# Reshaping an antibody against a Desulfuribacillus spore coat protein

The antibody Fv studied here covered a helical face of a spore coat protein from Desulfuribacillus. On that surface, nonpolar leucine, valine and tyrosine side chains lay among glutamines, histidines and arginines.

Target sequence: MSNMSPMKQMTLSEKDLMYINDELNTELLMVKRYHEAAQQVTDQELQHAFRQACDMHQRHYQTILSHLQGMSQGQMQ

Starting antibody: VH: QVQLVQSGAEVKKPGSSVKVSCKASGYNFINSNIHWVRQAPGQGLEWIGYISTLMDFAEYNQNFKDKATITADESTNTAYMELSSLRSEDTAFYFCARSFSAIDYWGQGTTVTVSS VL: DIQLTQSPSSLSASVGDRVTMSCKSSQSLYNSYDKKNKLAWYQQKPGKAPKLLIYWASTLQSGVPSRFSGSGSGTDFTLTISSLQPEDIATYYCHQYYDLSTFGGGTKLEIK

The two are predicted to dock like this:
């Protein structure tokens, strides 16, 4: 039997905020690294793969940030 | 809600430059990229490039790398496109548009006319 | 790099007709990271900015009538209007956002 409610949590703990901040910084680093890699390589297939990875991490960052901005209207722990 | 408002029409002489602005509102500016797209009279859509508003780097259509410069100013939520060395074939409507994934919102368009 | 070829270049049909148009890509638009085809469809009426109809090849944008649908994957994509309405007079563009960005040449739709 589940020990946790299936309902979505509307508040964030201090631990949640620290984890989220670390994830945001990791995404930014990955965006920078893949953008730089795409600029350095001449192989078109590698360049494409690095731009795809750059775009993916950029979208992850933006998605997480958007969720936090939506949650700023709600309750905090 | 989401709105992209572009600067007004421009009439320019060949050899000059033009800078078109695109002011974004109704969302967090760094959450979406800004694209520039042109449409010559009676013609199709042509992608010029985009700027990552998050990381402040631009990517371009190969055909525009020596023609267009795309920038953004987060403090004013405004993207810019500058066209240099204008020629008559640069006469077109110029749109800015935003994307989180696909392009989902467009500016109203700016007419740039290049004539003597 | 990625070329999109739309066909036909122009199309004429009657109100109530089922209309289809094609977009073919020179490379696969399937992104294995999120399992989405990075293909969108836009409607543009004269003097107006384009309007997003379909993204991820087949997902209907909010507020777009359900008579519009998209299908296909990889390199071959189709936009379908199940029952053509008078207000559907427009030019339709496909757009790839898989790697940088490319628009197709457009399909001009007219109603008899």
């Amino acid at each position: 039997m589940s020990n946790m409610s299936p309902m979505k949590q509307m508040t964030l703990s201090e631990k949640d905020l620290m984890y989220i901040n670390d994830e945001l910084n990791t995404e930014l680093l990955m965006v920078k690294r893949y953008h730089e890699a795409a600029q350095q390589v001449t192989d078109q297939e590698l360049q494409h793969a690095f731009r795809q990875a750059c775009d993916m991490h950029q979208r992850h960052y933006q998605t997480i940030l958007s969720h936090l901005q939506g949650m700023s209207q709600g309750q905090m722990q | 809600q989401v709105q992209l408002v572009q600067s007004g029409a421009e009439v320019k002489k060949p050899g000059s430059s033009v800078k078109v602005s695109c002011k974004a509102s109704g969302y967090n500016f760094i959450n979406s990229n800004i694209h520039w797209v042109r449409q010559a009279p009676g013609q199709g859509l042509e992608w010029i490039g985009y700027i990552s508003t998050l990381m402040d780097f631009a990517e371009y259509n190969q055909n525009f790398k020596d023609k267009a410069t795309i920038t953004a100013d987060e403090s004013t939520n405004t993207a810019y496109m500058e066209l240099s060395s204008l020629r008559s074939e640069d006469t077109a409507f110029y749109f800015c548009a935003r994307s989180f994934s696909a392009i989902d919102y467009w500016g109203q368009g700016t007419t740039v006319t290049v004539s003597s | 790099d990625i070329q999109l070829t739309q066909s036909p270049s122009s199309l004429s049909a009657s109100v109530g007709d089922r209309v289809t148009m094609s977009c073919k890509s020179s490379q696969s638009l399937y992104n294995s990271y999120d399992k989405k085809n990075k293909l969108a469809w836009y409607q543009q009426k004269p003097g107006k900015a384009p309007k997003l109809l379909i993204y991820w090849a087949s997902t209907l944008q909010s507020g777009v009538p359900s008579r519009f649908s998209g299908s296909g994957s990889g390199t071959d994509f189709t936009l379908t209007i199940s029952s053509l309405q008078p207000e559907d007079i427009a030019t339709y563009y496909c757009h790839q956002y898989y790697d940088l960005s490319t628009f197709g040449g457009g399909t001009k739709l007219e109603i008899k």

Every structure and outcome below was computed, and none was measured. The prefixes H: and L: mark the antibody's heavy and light chains, while residues without a prefix belong to the target. Numbering is sequential along each chain. Each trial was compared with the parent, meaning the best design up to that point.

## Trial 1

H:N28E + H:N33P + L:K38R altered the first loop of both chains. H:N28 had rested on Q69, H:N33 had grazed Q58 and Q62, and L:K38 had lacked a steady partner.

The result was a large predicted loss. The complex could not be modelled reliably, so contacts offered no explanation, though proline may have distorted CDR-H1.

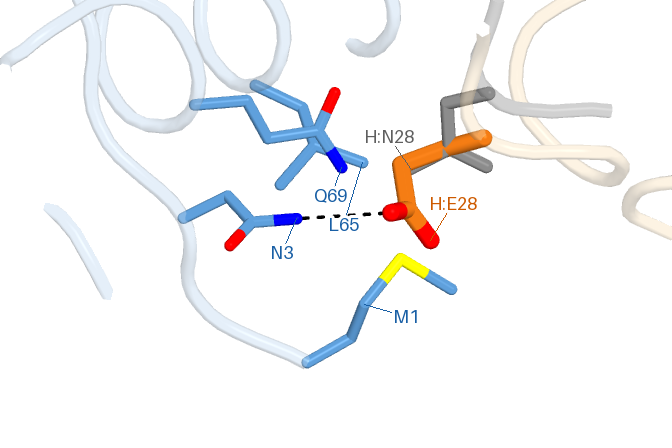
H:N28E near L65 and Q69, with the old side chain gray, the new one orange and target residues blue. In every panel, a dashed line is a polar contact in that particular model; the description keeps to bonds found in a majority of the models.

## Trial 2

In H:N31G + H:S101A, glycine replaced a CDR-H1 asparagine that lay against L65 and hydrogen-bonded to Q69. H:S101 had only brushed R59.

This variant was predicted to bind worse, and its placement was uncertain. Removing the side chain at H:31 plausibly cost contact and loosened the loop.

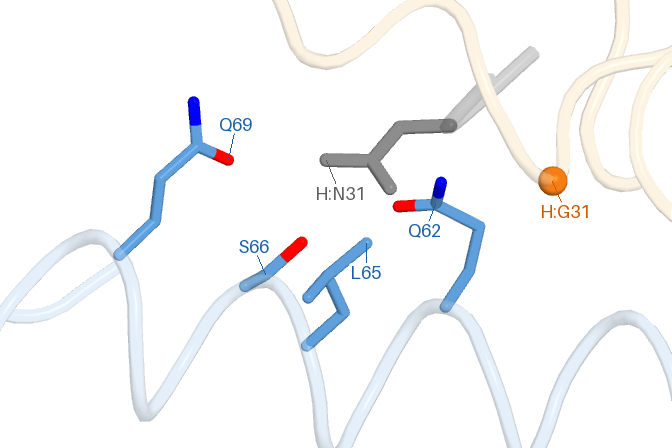
H:N31G beside Q62, L65, S66 and Q69.

## Trial 3

H:F57Y + L:D99E added a hydroxyl to a ring touching H35 and C54, and lengthened an acid that hydrogen-bonded to H48 and formed a salt bridge with R51.

A predicted loss followed, with no dependable structure. Even conservative substitutions may upset a site where reach and geometry matter.

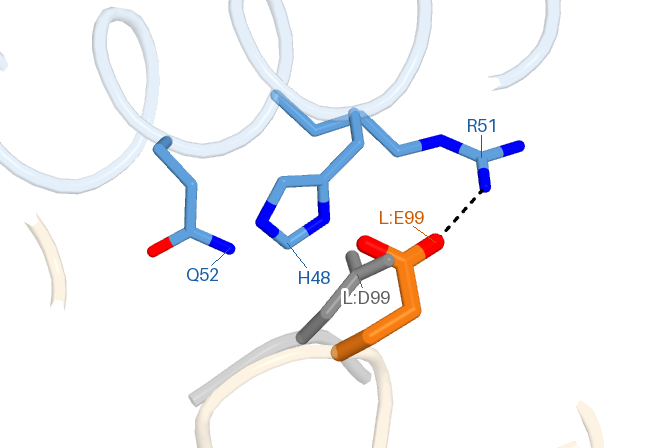
L:D99E with H48, R51 and Q52.

## Trial 4

H:F100H + L:D34N + L:Y98L replaced a CDR-H3 ring lying on Q62 and T63, an aspartate without steady contact, and a CDR-L3 tyrosine hydrogen-bonded to H48 and, through backbone, to Q52.

Predicted binding was about unchanged, and the parent stayed. H:H100 touched Q62 and made a backbone hydrogen bond with R59, while L:L98 met H48 and Q52 without hydrogen bonds. New contacts elsewhere, including a salt bridge from L:K38 to D55, may have compensated.

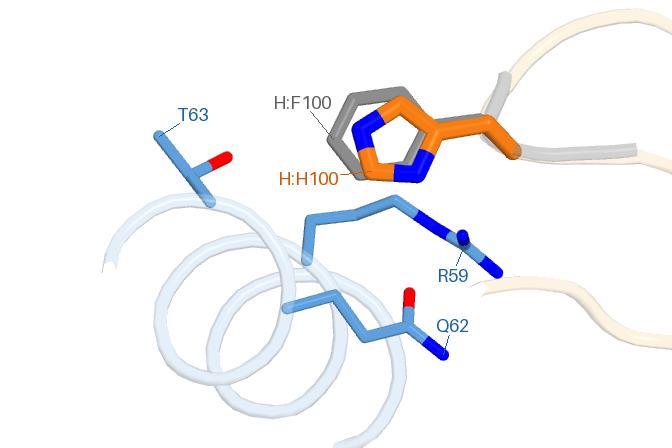
H:F100H next to R59, Q62 and T63.

## Trial 5

H:N28S + H:N31P + H:N33Q exchanged the CDR-H1 asparagines. H:N28 and H:N31 had both met Q69, H:N31 also touching L65, and H:N33 had skimmed Q58 and Q62.

The design was predicted to bind worse and had no trustworthy pose. Proline's backbone restriction or disturbed contact with Q69 could have contributed.

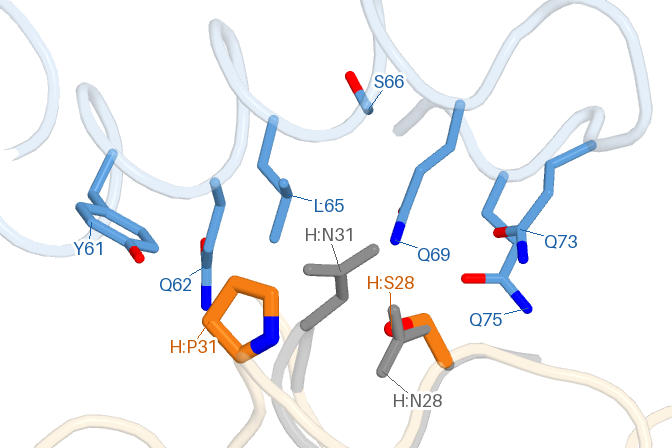
H:N31P and H:N28S near Q62, L65, S66 and Q69.

## Trial 6

H:S32T + H:F57S enlarged a serine in marginal contact with Q62 and removed the CDR-H2 ring that covered H35 and C54.

The pair brought a predicted loss. The binding geometry remained unresolved, but serine at H:57 may have offered too little nonpolar surface.

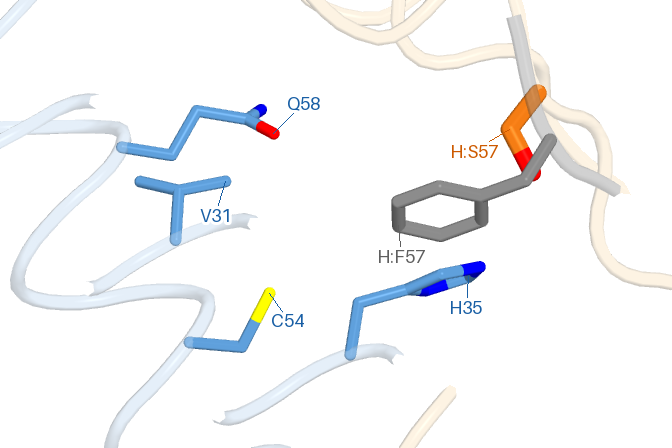
H:F57S among V31, H35, C54 and Q58.

## Trial 7

Before H:N31L + H:S32H + H:S52F, H:N31 had contacted L65 and Q69, H:S32 had grazed Q62, and H:S52 in CDR-H2 had hydrogen-bonded to Q58.

This was a predicted gain, and the variant became the parent. H:F52 settled against L28, V31, Q58 and Q62, H:L31 lay along Q62, L65 and S66, and H:H32 stayed peripheral. Q58 found new hydrogen-bond partners in H:N33 and H:Y50. Covering nonpolar surface while keeping that glutamine satisfied probably helped, although no substitution was tested alone.

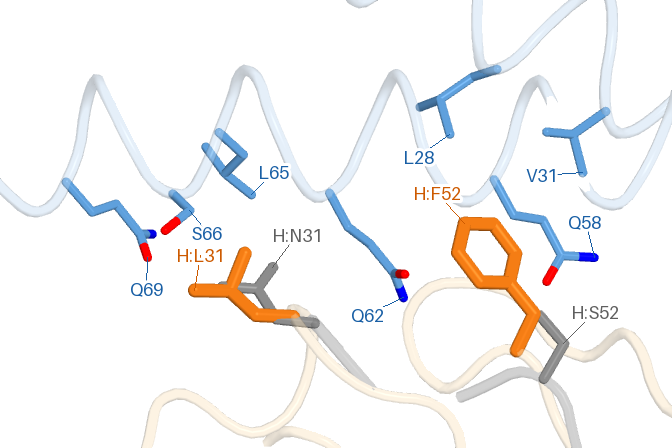
H:N31L and H:S52F with L28, V31, Q58, Q62, L65 and S66.

## Trial 8

H:Y50G + H:L54A shortened two CDR-H2 residues. The tyrosine had hydrogen-bonded to Q58, and the leucine had leaned on L28 and Y61.

The design was predicted to bind better and was carried forward. H:G50 made no steady contact and H:A54 kept only Y61, but H:F52 now reached Y61, H:F57 met K32, and H:N33 hydrogen-bonded to R59. Other contacts disappeared, including the backbone hydrogen bond between H:I30 and Q62. Smaller neighbours may have let the H:F52 ring seat more fully.

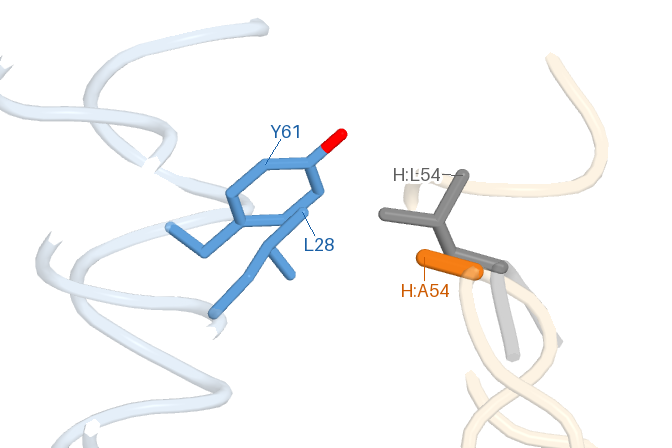
H:L54A beside L28 and Y61.

## Trial 9

L:Y98F + L:D99Y + L:L100T rewrote part of CDR-L3. L:Y98 had engaged Q52, L:D99 had bonded to H48 and R51, and L:L100 had rested against R51.

The predicted loss was large. L:F98 touched H48 and Q52, L:Y99 lay against R51, and L:T100 had no steady partner. Losing the salt bridge to R51 and the hydrogen bonds to H48 and Q52 was a likely cause.

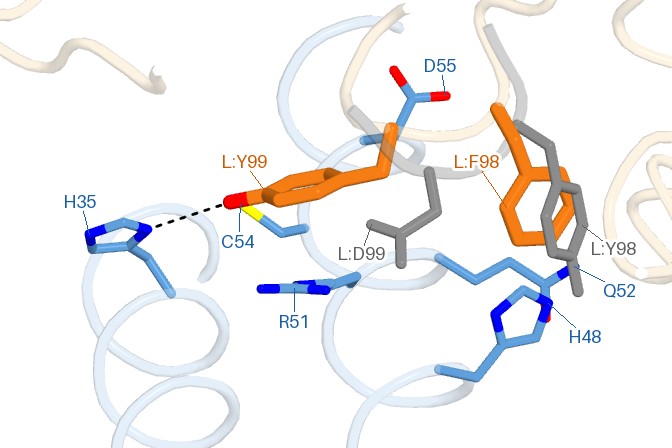
L:D99Y and L:Y98F near H48, R51 and Q52, with the old binder overlaid on the new pose.

## Trial 10

H:L31F + H:F100Y enlarged the leucine lying along Q62, L65 and S66, and added a hydroxyl to the ring against R59 and Q62.

Binding was predicted to be worse. H:F31 traded Q62 for Q69, while H:Y100 kept its partners and added a hydrogen bond to T63. The contacts did not clearly explain the loss, but a new hydrogen bond need not repay the cost of displacing water.

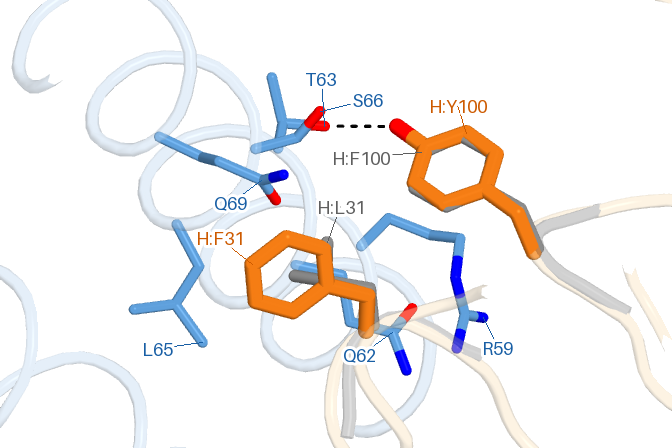
H:L31F and H:F100Y with R59, Q62, T63, L65 and Q69.

## Trial 11

H:F52G + H:M55I + H:F100Q changed the ring spanning L28, V31, Q58, Y61 and Q62, the methionine on L28 and V31, and the ring on R59 and Q62.

This variant was predicted to bind far worse. H:I55 retained its partners and added Q58, but H:G52 and H:Q100 scarcely reached the target, and L:K38 sat near the like-charged R59. The missing aromatic packing probably mattered most.

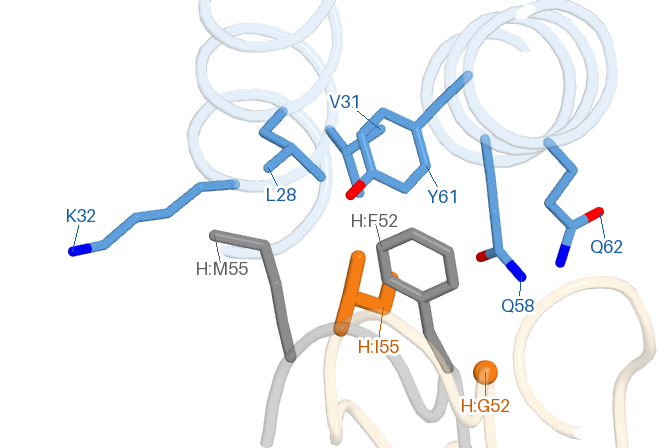
H:F52G and H:M55I among L28, V31, Q58, Y61 and Q62.

## Trial 12

H:I30M + H:F52L swapped one hydrophobic residue for another at each site. H:I30 had touched L65, and H:F52 had covered the patch around L28, V31 and Y61.

A large predicted loss resulted, without a reliable model of the complex. Leucine may have been unable to replace a broad, flat ring, although the methionine could share the blame.

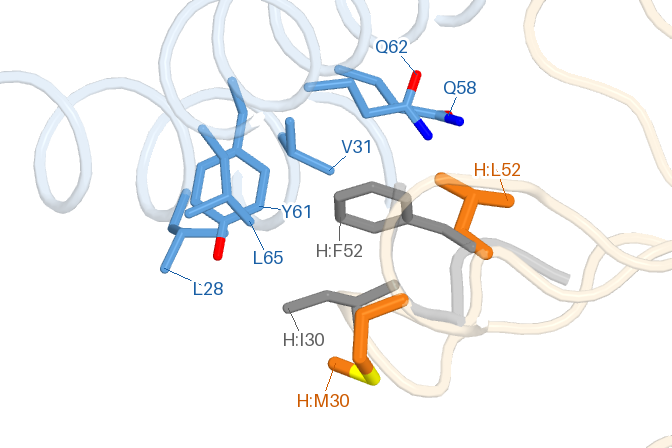
H:F52L and H:I30M near L28, V31, Y61 and L65.

## Trial 13

H:F52I + H:A58T + L:L100Y replaced the same ring, an alanine at the fringe of H35, and the leucine against R51.

The design was predicted to bind far worse and could not be placed with confidence. Together with trials 11 and 12, this suggested that H:52 needed phenylalanine's size and shape as well as its hydrophobicity.

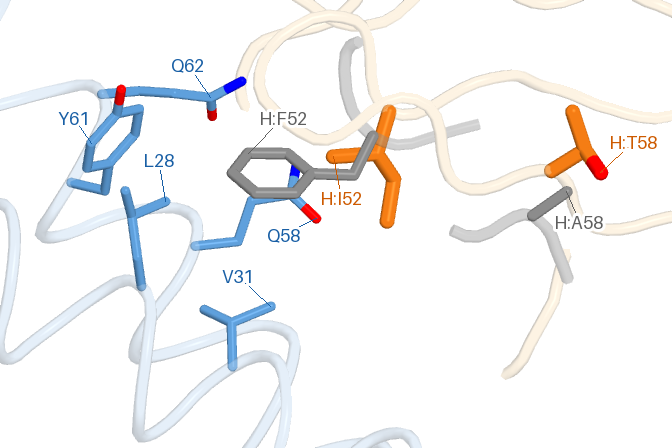
H:F52I and H:A58T with L28, V31, Q58, Y61 and Q62.

## Trial 14

H:L31P + H:F57E + H:F100R involved every heavy-chain CDR. H:L31 had met Q62, L65 and S66; H:F57 had covered V31, K32 and H35; and H:F100 had lain on R59 and Q62.

The outcome was a large predicted loss. Hydrogen bonds appeared between H:P31 and Q62 (through backbone), from H:E57 to H35, and from H:R100 to T63 and S66. However, H:57 left V31 and K32, and H:I30 left L65. The polar bonds apparently could not make up for lost packing.

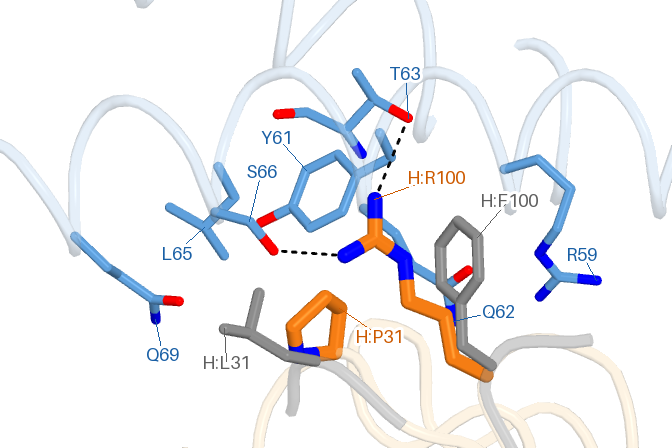
H:L31P and H:F100R beside R59, Q62, T63, L65 and S66.

## Trial 15

H:F57V + H:S101N put a small branched residue in place of the ring on V31, K32 and H35, and changed a CDR-H3 serine with no steady contact.

A predicted gain made this the new parent. H:V57 kept V31 and H35, H:E59 regained a hydrogen bond to H35 lost in trial 8, and H:N101 just brushed R59. Valine may have preserved nonpolar contact while leaving room around H35, though the asparagine's share was unknown.

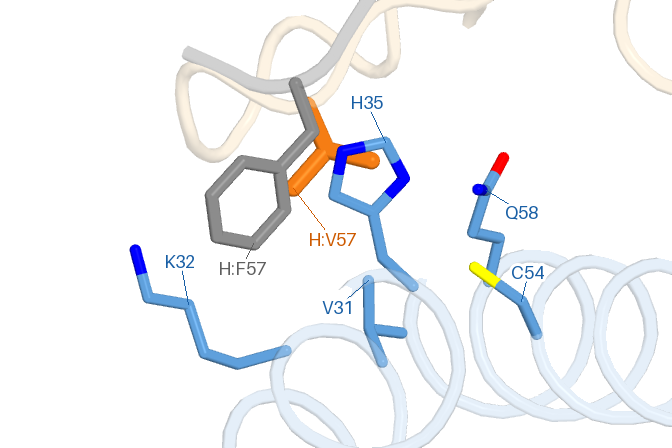
H:F57V near V31, K32 and H35.

## Trial 16

L:Y33N + L:L100Y replaced a CDR-L1 tyrosine that touched M56 and hydrogen-bonded to H60, along with the leucine against R51.

Predicted binding stayed about level, so the parent was retained. L:N33 lost steady contact, whereas L:Y100 both lay against R51 and hydrogen-bonded to it. H:E59 exchanged its H35 bond for a salt bridge with R51. These gains and losses may have cancelled.

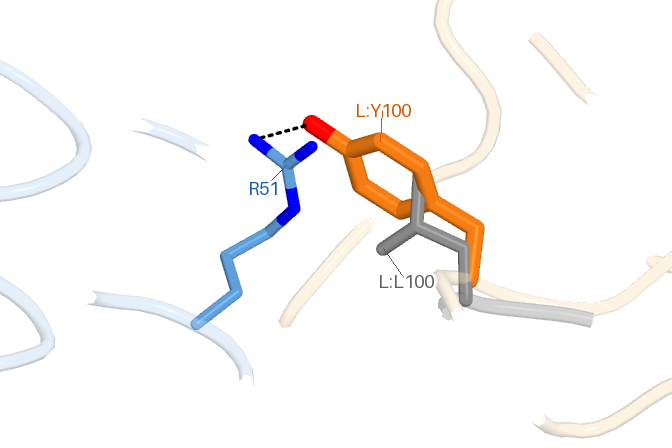
L:L100Y beside R51.

## Trial 17

H:N28H + H:V57W introduced rings where asparagine had hydrogen-bonded to Q69 and valine had touched V31 and H35.

The pair was predicted to bind far worse. H:H28 kept the Q69 bond, but H:W57 lay on K32 and H35 without reaching V31. H:M55 also lost V31, and H:E59 lost its H35 bond, suggesting that tryptophan's bulk disturbed its neighbours.

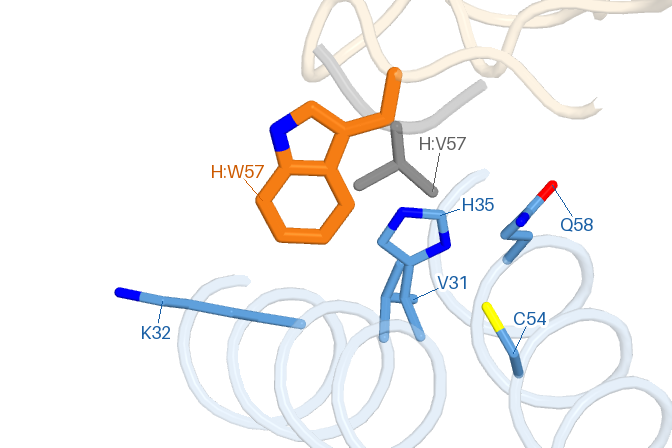
H:V57W with V31, K32 and H35.

## Trial 18

H:E59W + H:F100D + L:Y33V altered the glutamate contacting H35 and R51, the ring against R59, Q62 and M76, and the tyrosine meeting M56 and H60.

The combination gave a predicted loss. H:W59 rested on Q58, neither H:D100 nor L:V33 held a steady contact, and H:N33 lost its bond to R59. Aspartate formed no salt bridge with R59, so the ring's packing was probably surrendered for little return.

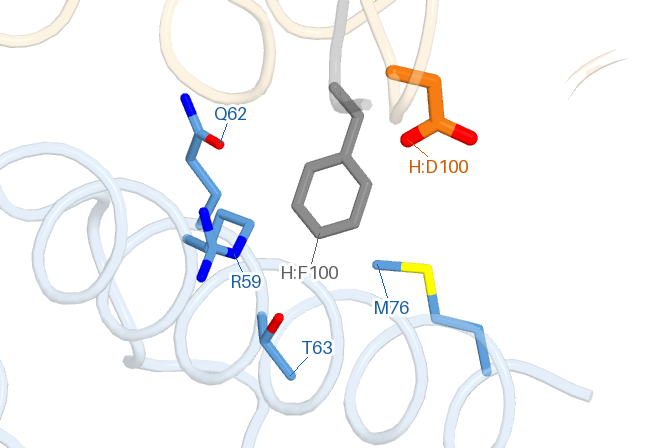
H:F100D with R59, Q62, T63 and M76.

## The resulting design and the target's preferences

The best design came from trial 15 and was predicted to bind far better than the start. It carried H:N31L + H:S32H + H:S52F from trial 7, H:Y50G + H:L54A from trial 8, and H:F57V + H:S101N.

Final sequence: VH: QVQLVQSGAEVKKPGSSVKVSCKASGYNFILHNIHWVRQAPGQGLEWIGGIFTAMDVAEYNQNFKDKATITADESTNTAYMELSSLRSEDTAFYFCARSFNAIDYWGQGTTVTVSS VL: DIQLTQSPSSLSASVGDRVTMSCKSSQSLYNSYDKKNKLAWYQQKPGKAPKLLIYWASTLQSGVPSRFSGSGSGTDFTLTISSLQPEDIATYYCHQYYDLSTFGGGTKLEIK

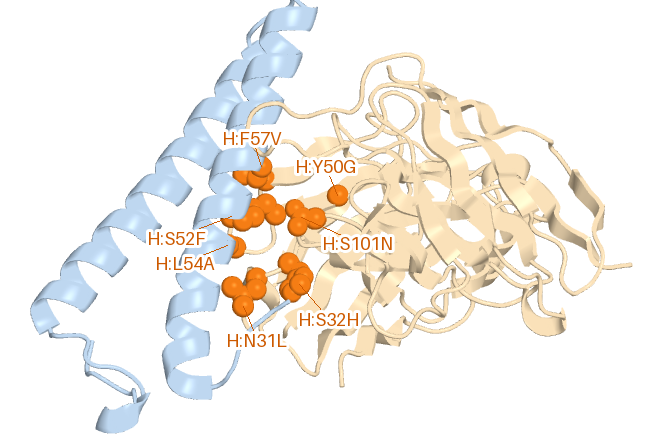
The whole final complex, with the target pale blue, the binder pale orange and side chains that differ from the start as orange spheres.

Because substitutions always came in groups, preferences at single positions remain inferences. The predictions favored a nonpolar centre: phenylalanine at H:52 against L28, V31 and Y61, small residues at H:50 and H:54, compact valine at H:57 beside V31 and H35, and leucine at H:31 along L65. Phenylalanine suited H:100 against R59 and Q62, although histidine was tolerated in one combination.

Around that centre, they favored keeping the polar links from H:N33 to Q58, R59 and Q62, and from L:D99 to H48 and R51. L:33, L:98 and L:100 accepted some change when other contacts appeared. The predictions disfavored designs with glycine or aliphatic residues at H:52, proline in CDR-H1, polar or very bulky residues at H:57, charged residues at H:100, or a replacement for the aspartate at L:99.